Fitting an antibody to the helical face of a 14-3-3 protein

A helical surface that mixes oily side chains with charged ones poses a chemical problem: a binder has to cover the nonpolar patches without stranding the charges away from water. Here that surface belongs to a 14-3-3 domain-containing protein from the plant group Pentapetalae, and the binder is an antibody Fv. All structures and binding changes below are computed, and none has been checked by experiment.

Target sequence: MIAEFKVGNEHKDAAEDTMIAYKAAQDIALTELAPTHPIRLGLALNFSVFYYEILNASEKACSMAKQAFEEAIAELDTLGEESYKDSTLIMQLLRDNLILWTSDMQVLHFFK

Starting design: VH: EVQLLESGGGLVQPGGSLRLSCAASGFTFSGSYMNWVRQAPGKGLEWVSSISSDGGSTYYADSVKGRFTISRDNSKNTLYLQMNSLRAEDTAVYYCAGSVTRGPFFVWGQGTTVTVSS VL: DIQMTQSPSSLSASVGDRVTITCRSSQRIGAYLNWYQQKPGKAPKLLIFVASMLRSGVPSRFRGSGSETDFTLTISGLQPEDSATYYCQQDESLPLTFGGGTKVEIK

This is the structural model for those sequences.
């Protein structure tokens, strides 16, 4: 992927286009896939990272990751026998990101 | 809807053995780590043992290593704890609990009581 | 082993009070800290995970904070149903360890 350096409104528009794509994918995943499905979990992981790293929206990133994790736990009976290892791995990654982001938010606030 | 139900507790003399069972329902048992946590009368919670989702890794508190064996049968959705060489200090309510990895413990059974007494 | 030290061991407070329970770990554990509530004769229930993430269905009057070694559970506007023993627990490393518990009683 070739990253193009842009200033001001062009950078903001590119992030908004990415946001629109993620929301469209999320709407499809929420409609068609169970909370434990590895595609739905993986989307939540990547979308939450986008919020955290690109949009600097740490509270939204944490909220999204937490919600995906909680929904998967609440519906563990939907966990497929063929995909359960993938699903649990992604759930672990969601929790690890939450750990990292919670520690970073505490440290950053303190140093201000 | 998610349920864990322990059984197999009872009164046993020091040096005796018991096998605890934990029957799971309402979730894909084979996708979760399972844990035993105990609570002595009037005391706090103590982690005893954990087992990975496929049974390939087992972990024990030092106080029970060599005496207790955790196992699972994913075809029966059942977790087990074989307790040998029981001591008075093993007297407790034993809970089974589910987790994704080491924690958190998102679901707990109601416990089964083990009493080790002469 | 990581020792978890809770204080106070017990407290008594009135409905509506703000209650604070502390938990300190003997080693740095990041945010690998959970809080459980246990009512007499019942199994524990997970309230908070990742130090500050409230489990779905848990009232918003519960709040967790802290990282590394110093953690707090705060109940703002204590209710009669909050009478219970509260445990912190680290899941950063084995052996998994719990704090000694804090018994909360309503005056």

Binder residues are marked HC (heavy chain) or LC (light chain), and unmarked residues are the target's. Numbering runs sequentially along each chain.

1. What does LC F49L do? The framework residue LC Phe49 lies against Lys66, Phe69 and Glu70. Prediction: the variant ranks lower than the start and is dropped. It cannot be placed reliably on the target, perhaps because leucine lacks the ring's broad face.

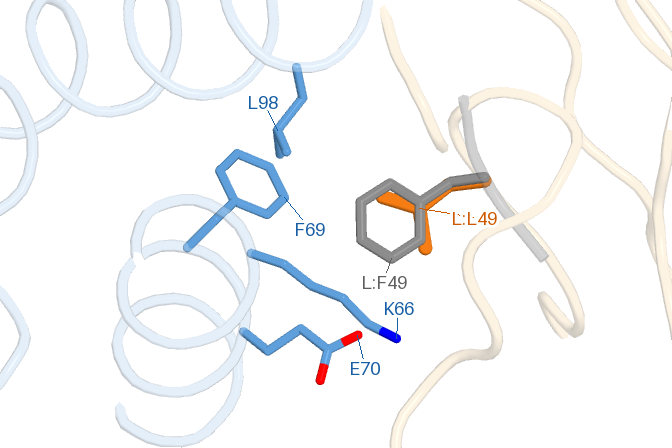
LC F49L near Lys66, Phe69, Glu70 and Leu98, with the old side chain gray, the new one orange and target residues blue. The close-ups each come from a single predicted structure, whose polar contacts are dashed; a bond that most other predictions lack is treated as absent in the text.

2. How does LC F49W fare? It replaces the same phenylalanine beside Lys66, Phe69 and Glu70. Prediction: the modelled interaction gets stronger, making this the best design so far. Tryptophan keeps those neighbors, reaches Arg95 and Leu98, and hydrogen-bonds to Glu70. Its larger ring and polar NH probably suit this partly oily, partly charged patch.

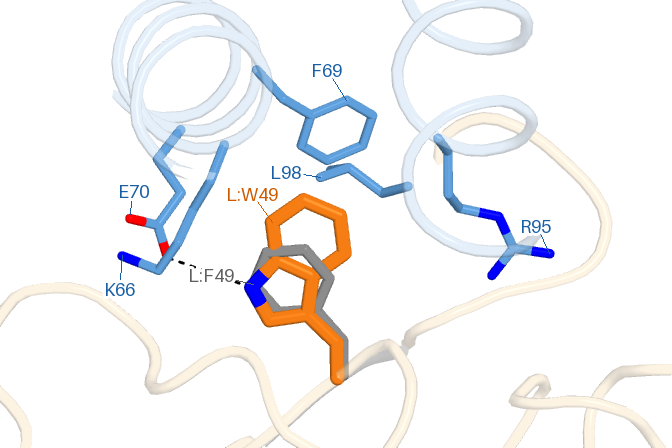
LC F49W with Lys66, Phe69, Glu70, Arg95 and Leu98.

3. What happens with HC V100F and HC F106V together? In CDR-H3, HC Val100 touches Phe69 and Met91, while HC Phe106 meets Ile73 and Leu76. Prediction: the pair ranks far lower and is discarded. No dependable bound arrangement emerges. One substitution may crowd the interface while the other leaves a gap, but their effects cannot be separated.

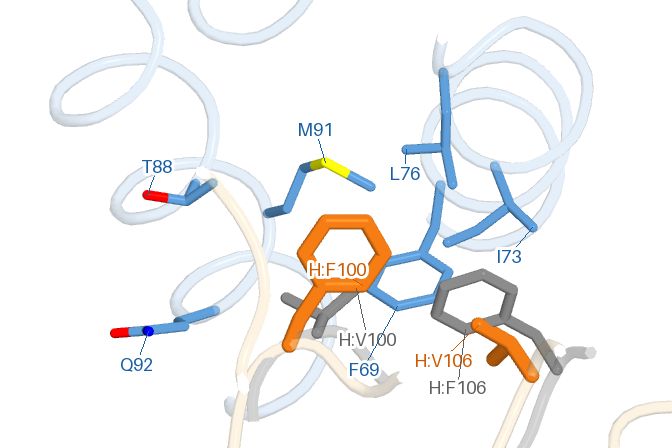
HC V100F and HC F106V near Phe69, Ile73, Leu76 and Met91.

4. What about HC F106L alone? Leucine replaces the ring resting on Ile73 and Leu76. Prediction: this variant is expected to bind worse, so phenylalanine stays. Leucine holds on to Ile73 but misses Leu76, suggesting that the lost reach matters in this version of the design.

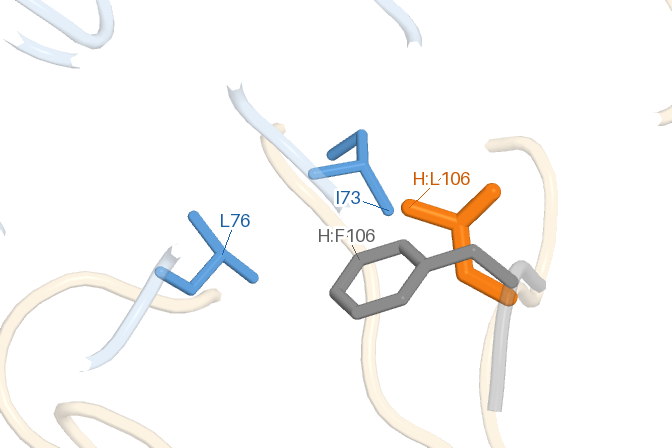
HC F106L beside Ile73 and Leu76.

5. Does HC P104L change anything? HC Pro104 in CDR-H3 sits against Arg95. Prediction: the ranking is about the same, and the variant is not adopted. Leucine adds Phe69, HC Val100 gains Ile73 and a backbone hydrogen bond to Gln92, and HC Thr101 reaches Arg95. However, Arg95 loses its hydrogen bond to the HC Gly103 backbone and its contact with LC Tyr32, so gains and losses may cancel.

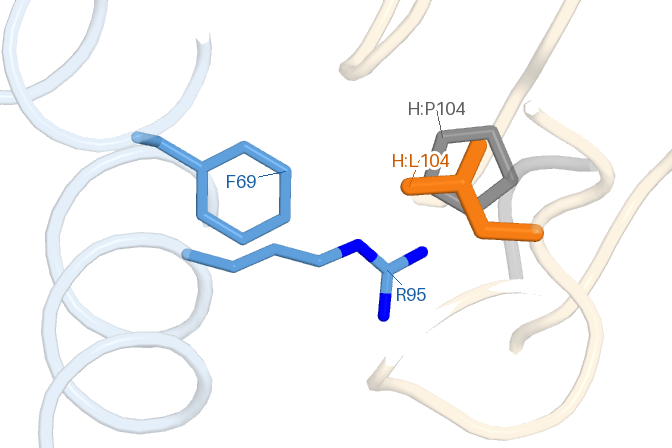
HC P104L with Phe69 and Arg95.

6. What follows from LC S56F plus LC E92L? LC Ser56 in CDR-L2 hydrogen-bonds to Glu70 through its backbone, while LC Glu92 in CDR-L3 has no lasting target contact. Prediction: the pair ranks higher, and both substitutions are carried forward. LC Phe56 keeps the backbone bond and lies along Gln67, Glu70 and Glu71, and LC Arg55 gains a salt bridge to Glu70. LC Leu92 stays out of steady contact. The ring's added coverage is a plausible cause, though neither substitution is tested alone.

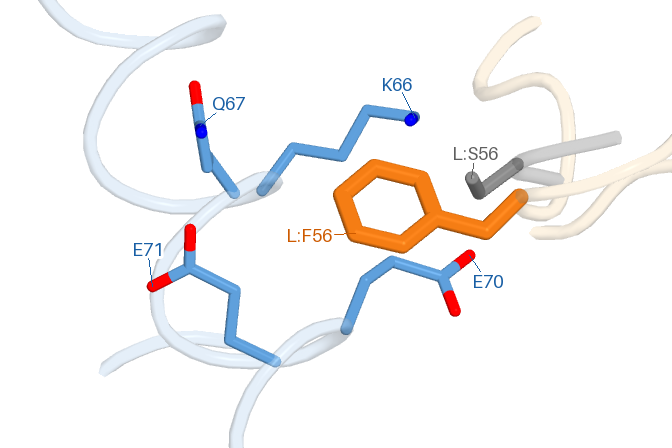
LC S56F alongside Lys66, Gln67, Glu70 and Glu71.

7. How do HC G26P, HC T101D and HC P104L behave together? HC Gly26 in CDR-H1 grazes Asp77, while in CDR-H3, HC Thr101 touches Gln92 and HC Pro104 touches Arg95. Prediction: modelled binding strengthens, and this becomes the best design so far. HC Pro26 rests on Asp77, HC Asp101 on Arg95, and HC Leu104 on Phe69 and Arg95. HC Val100 gains a backbone hydrogen bond to Gln92 and HC Phe106 reaches Glu70, while the LC Arg55 salt bridge disappears. Aspartate may complement the charge of Arg95, and proline may steady its loop. Since HC P104L alone made little difference, the gain probably needs at least one of its companions.

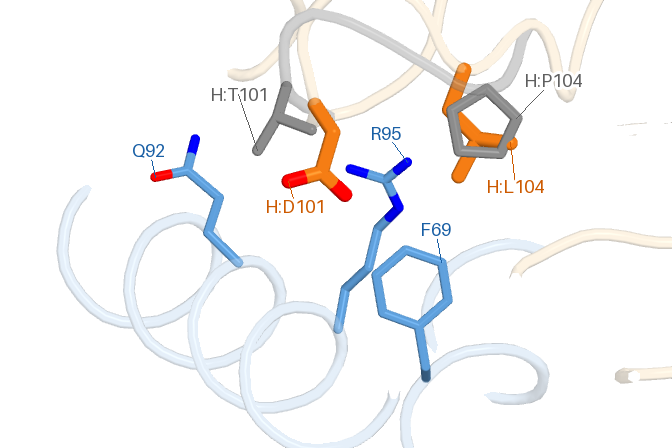
HC T101D and HC P104L with Phe69, Gln92 and Arg95.

8. What is the effect of HC F106D? HC Phe106 now contacts Phe69, Glu70 and Ile73. Prediction: the modelled interaction gets weaker, and the variant is set aside. Aspartate only brushes Ile73, although the LC Arg55 salt bridge returns. A short, negative side chain is probably a poor match for two nonpolar residues and a glutamate.

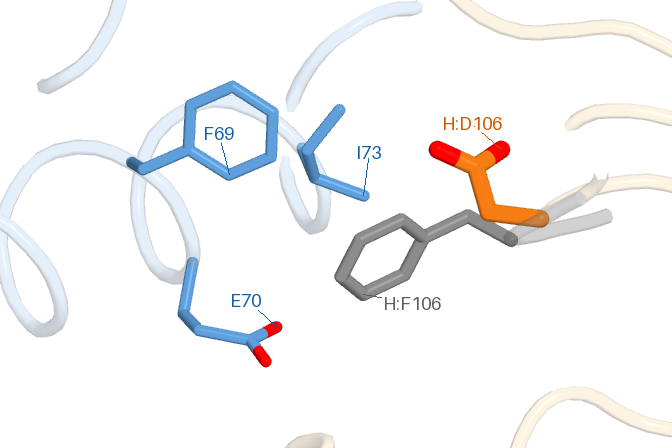
HC F106D near Phe69, Glu70 and Ile73.

9. Where do HC S30M, LC W49G and LC R55N lead? HC Ser30 in CDR-H1 touches Tyr84, LC Trp49 spans the patch around Phe69 and Arg95, and LC Arg55 in CDR-L2 just reaches Glu70. Prediction: the variant is expected to bind far worse and is rejected. Its position on the target is uncertain. Removing the tryptophan ring is the likeliest cause, but the other substitutions may contribute.

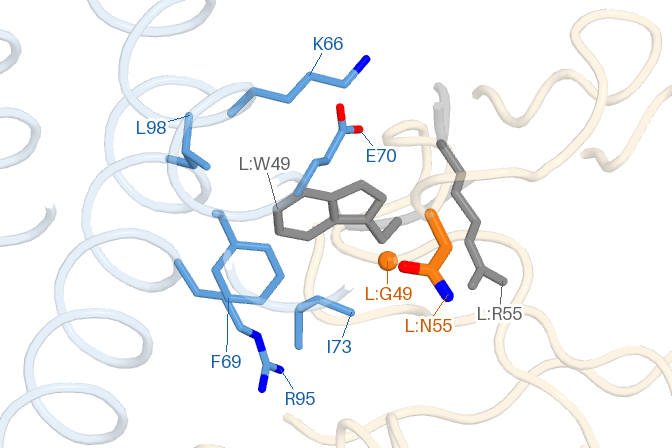
LC W49G and LC R55N near Lys66, Phe69, Glu70 and Arg95.

10. Does LC P95L matter? LC Pro95 in CDR-L3 makes no consistent contact with the target. Prediction: the ranking is essentially unchanged, and proline stays. Leucine finds no steady partner either, which likely explains the result.

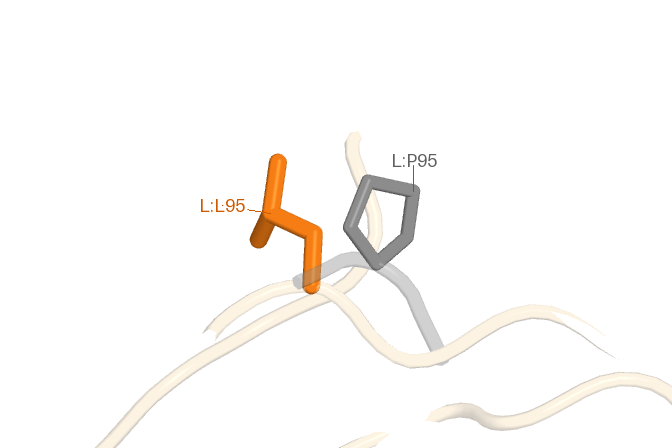
LC P95L, with no target residue close enough to draw.

11. What comes of HC T28S? HC Thr28 in CDR-H1 lightly touches Leu76, Asp77 and Leu79. Prediction: the variant ranks about level and is not kept. Serine settles against Asp77 and Leu79, so threonine's extra methyl group appears dispensable.

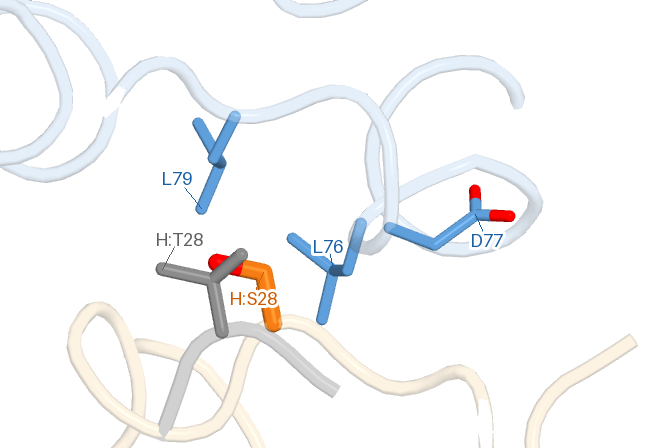
HC T28S beside Leu76, Asp77 and Leu79.

12. How does CDR-L1 respond to LC G30L, LC A31Y and LC Y32M? LC Gly30 skims Ser103, LC Ala31 touches Thr102 and hydrogen-bonds to Ser103 through its backbone, and LC Tyr32 meets Ile99. Prediction: the modelled interaction gets much weaker, so the original loop remains. No trustworthy complex is found. Two bulky replacements may not fit so close to the helix, and losing the LC Tyr32 ring could add to the cost.

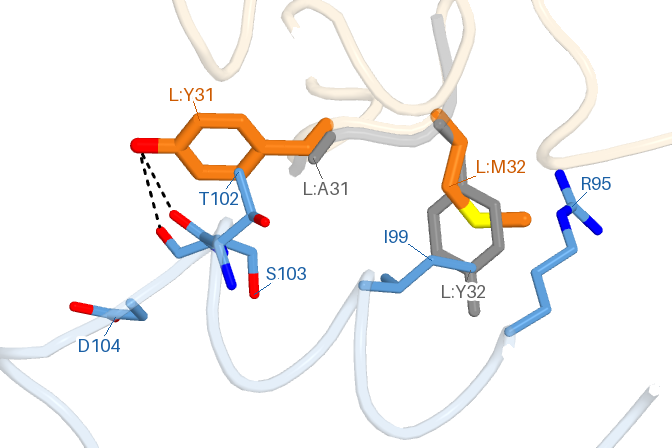
LC A31Y and LC Y32M near Ile99, Thr102 and Ser103.

13. What about LC G30Q, LC V50W and LC D91Q? LC Gly30 grazes Ser103, LC Val50 in CDR-L2 nestles among Leu98, Ile99 and Thr102, and LC Asp91 in CDR-L3 forms a salt bridge with Arg95. Prediction: this combination ranks far lower and is dropped. Its placement is too uncertain to read contacts from. Crowding by tryptophan and loss of the charge pair are both plausible reasons.

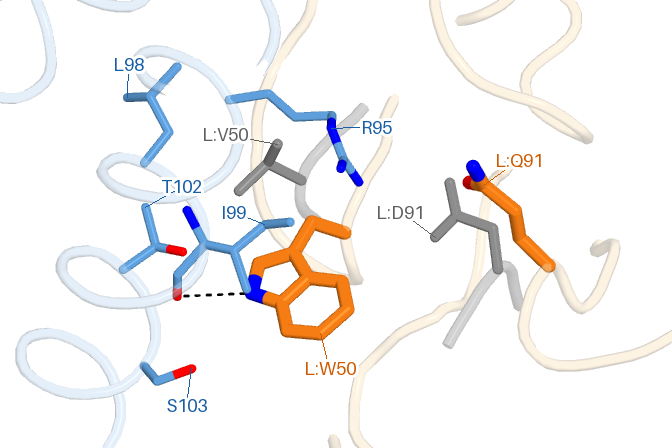
LC V50W and LC D91Q with Arg95, Leu98, Ile99 and Thr102.

14. How does HC F106L fare alongside LC P95L? HC Phe106 touches Phe69, Glu70 and Ile73, while LC Pro95 has no regular target partner. Prediction: computed binding is about the same, and neither substitution is kept. HC Leu106 contacts only Ile73, and LC Leu95 has no steady contact. LC Arg55 regains its salt bridge to Glu70, while LC Met53 loses Leu98. The contacts do not clearly explain why leucine is tolerated here when it ranked lower in variant 4.

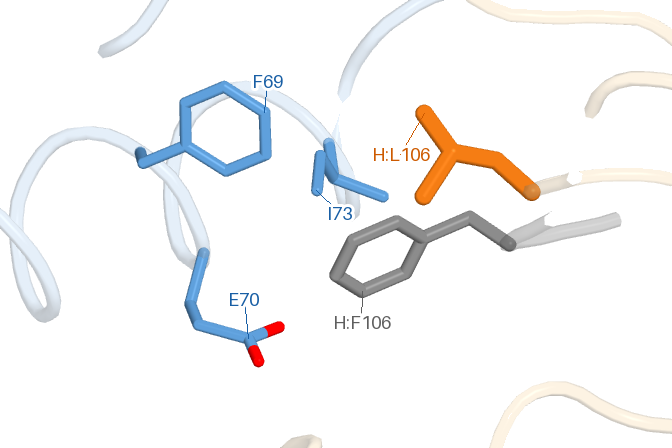
HC F106L with Phe69, Glu70 and Ile73.

15. What does LC W49V do? LC Trp49 contacts Lys66, Phe69, Glu70, Arg95 and Leu98, with a hydrogen bond to Glu70. Prediction: the substitution is expected to weaken binding greatly, so tryptophan stays. The variant has no reliable modelled position. Valine is probably too short to span the patch, consistent with the leucine and glycine variants at this position.

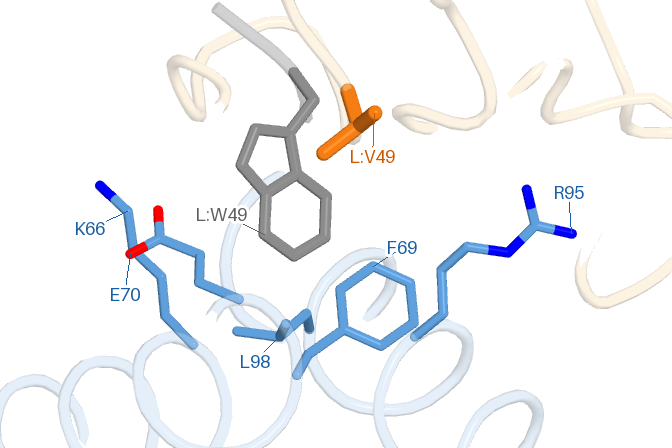
LC W49V among Lys66, Phe69, Glu70, Arg95 and Leu98.

16. What happens with HC S30D? HC Ser30 lies against Tyr84. Prediction: the ranking hardly moves, and serine is retained. Aspartate touches the same tyrosine, suggesting that either small polar side chain is acceptable.

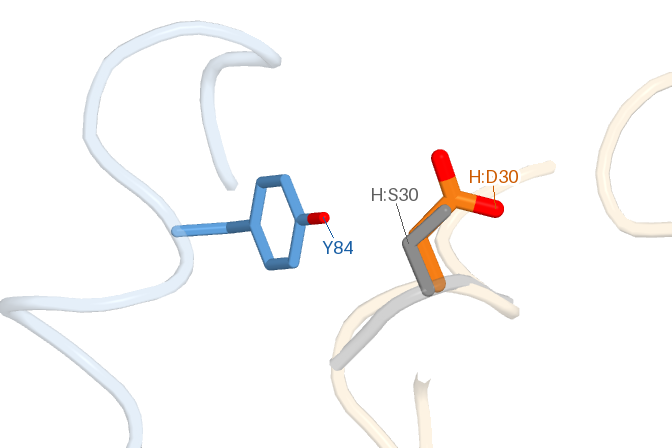
HC S30D beside Tyr84.

The best design overall is variant 7, which carries HC G26P, T101D and P104L with LC F49W, S56F and E92L. It ranks far higher than the start, and its interface is predicted with moderate confidence.

Final design: VH: EVQLLESGGGLVQPGGSLRLSCAASPFTFSGSYMNWVRQAPGKGLEWVSSISSDGGSTYYADSVKGRFTISRDNSKNTLYLQMNSLRAEDTAVYYCAGSVDRGLFFVWGQGTTVTVSS VL: DIQMTQSPSSLSASVGDRVTITCRSSQRIGAYLNWYQQKPGKAPKLLIWVASMLRFGVPSRFRGSGSETDFTLTISGLQPEDSATYYCQQDLSLPLTFGGGTKVEIK

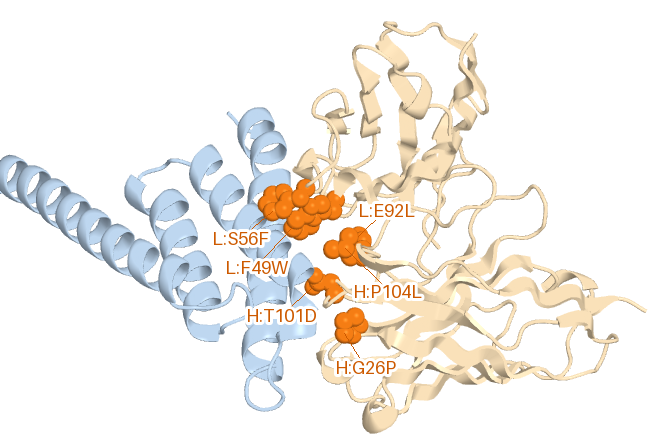
The final complex, with the target pale blue, the binder pale orange and side chains that differ from the start as orange spheres.

What does this target want from a binder? Most clearly, the predictions favor a large aromatic at LC 49, where tryptophan covers Phe69 and Leu98 and hydrogen-bonds to Glu70. They also favor a sizable nonpolar residue at HC 106 against Ile73, with phenylalanine more dependable than leucine. LC Phe56 along Glu70, HC Pro26 at Asp77, and HC Asp101 and Leu104 around Arg95 are supported only as parts of combinations.

The predictions also argue for keeping compact side chains at HC 100, LC 31 and LC 50, along with the salt bridge from LC Asp91 to Arg95, although that evidence comes from grouped substitutions too. The clearest things to avoid are a small or aliphatic side chain at LC 49 and aspartate at HC 106.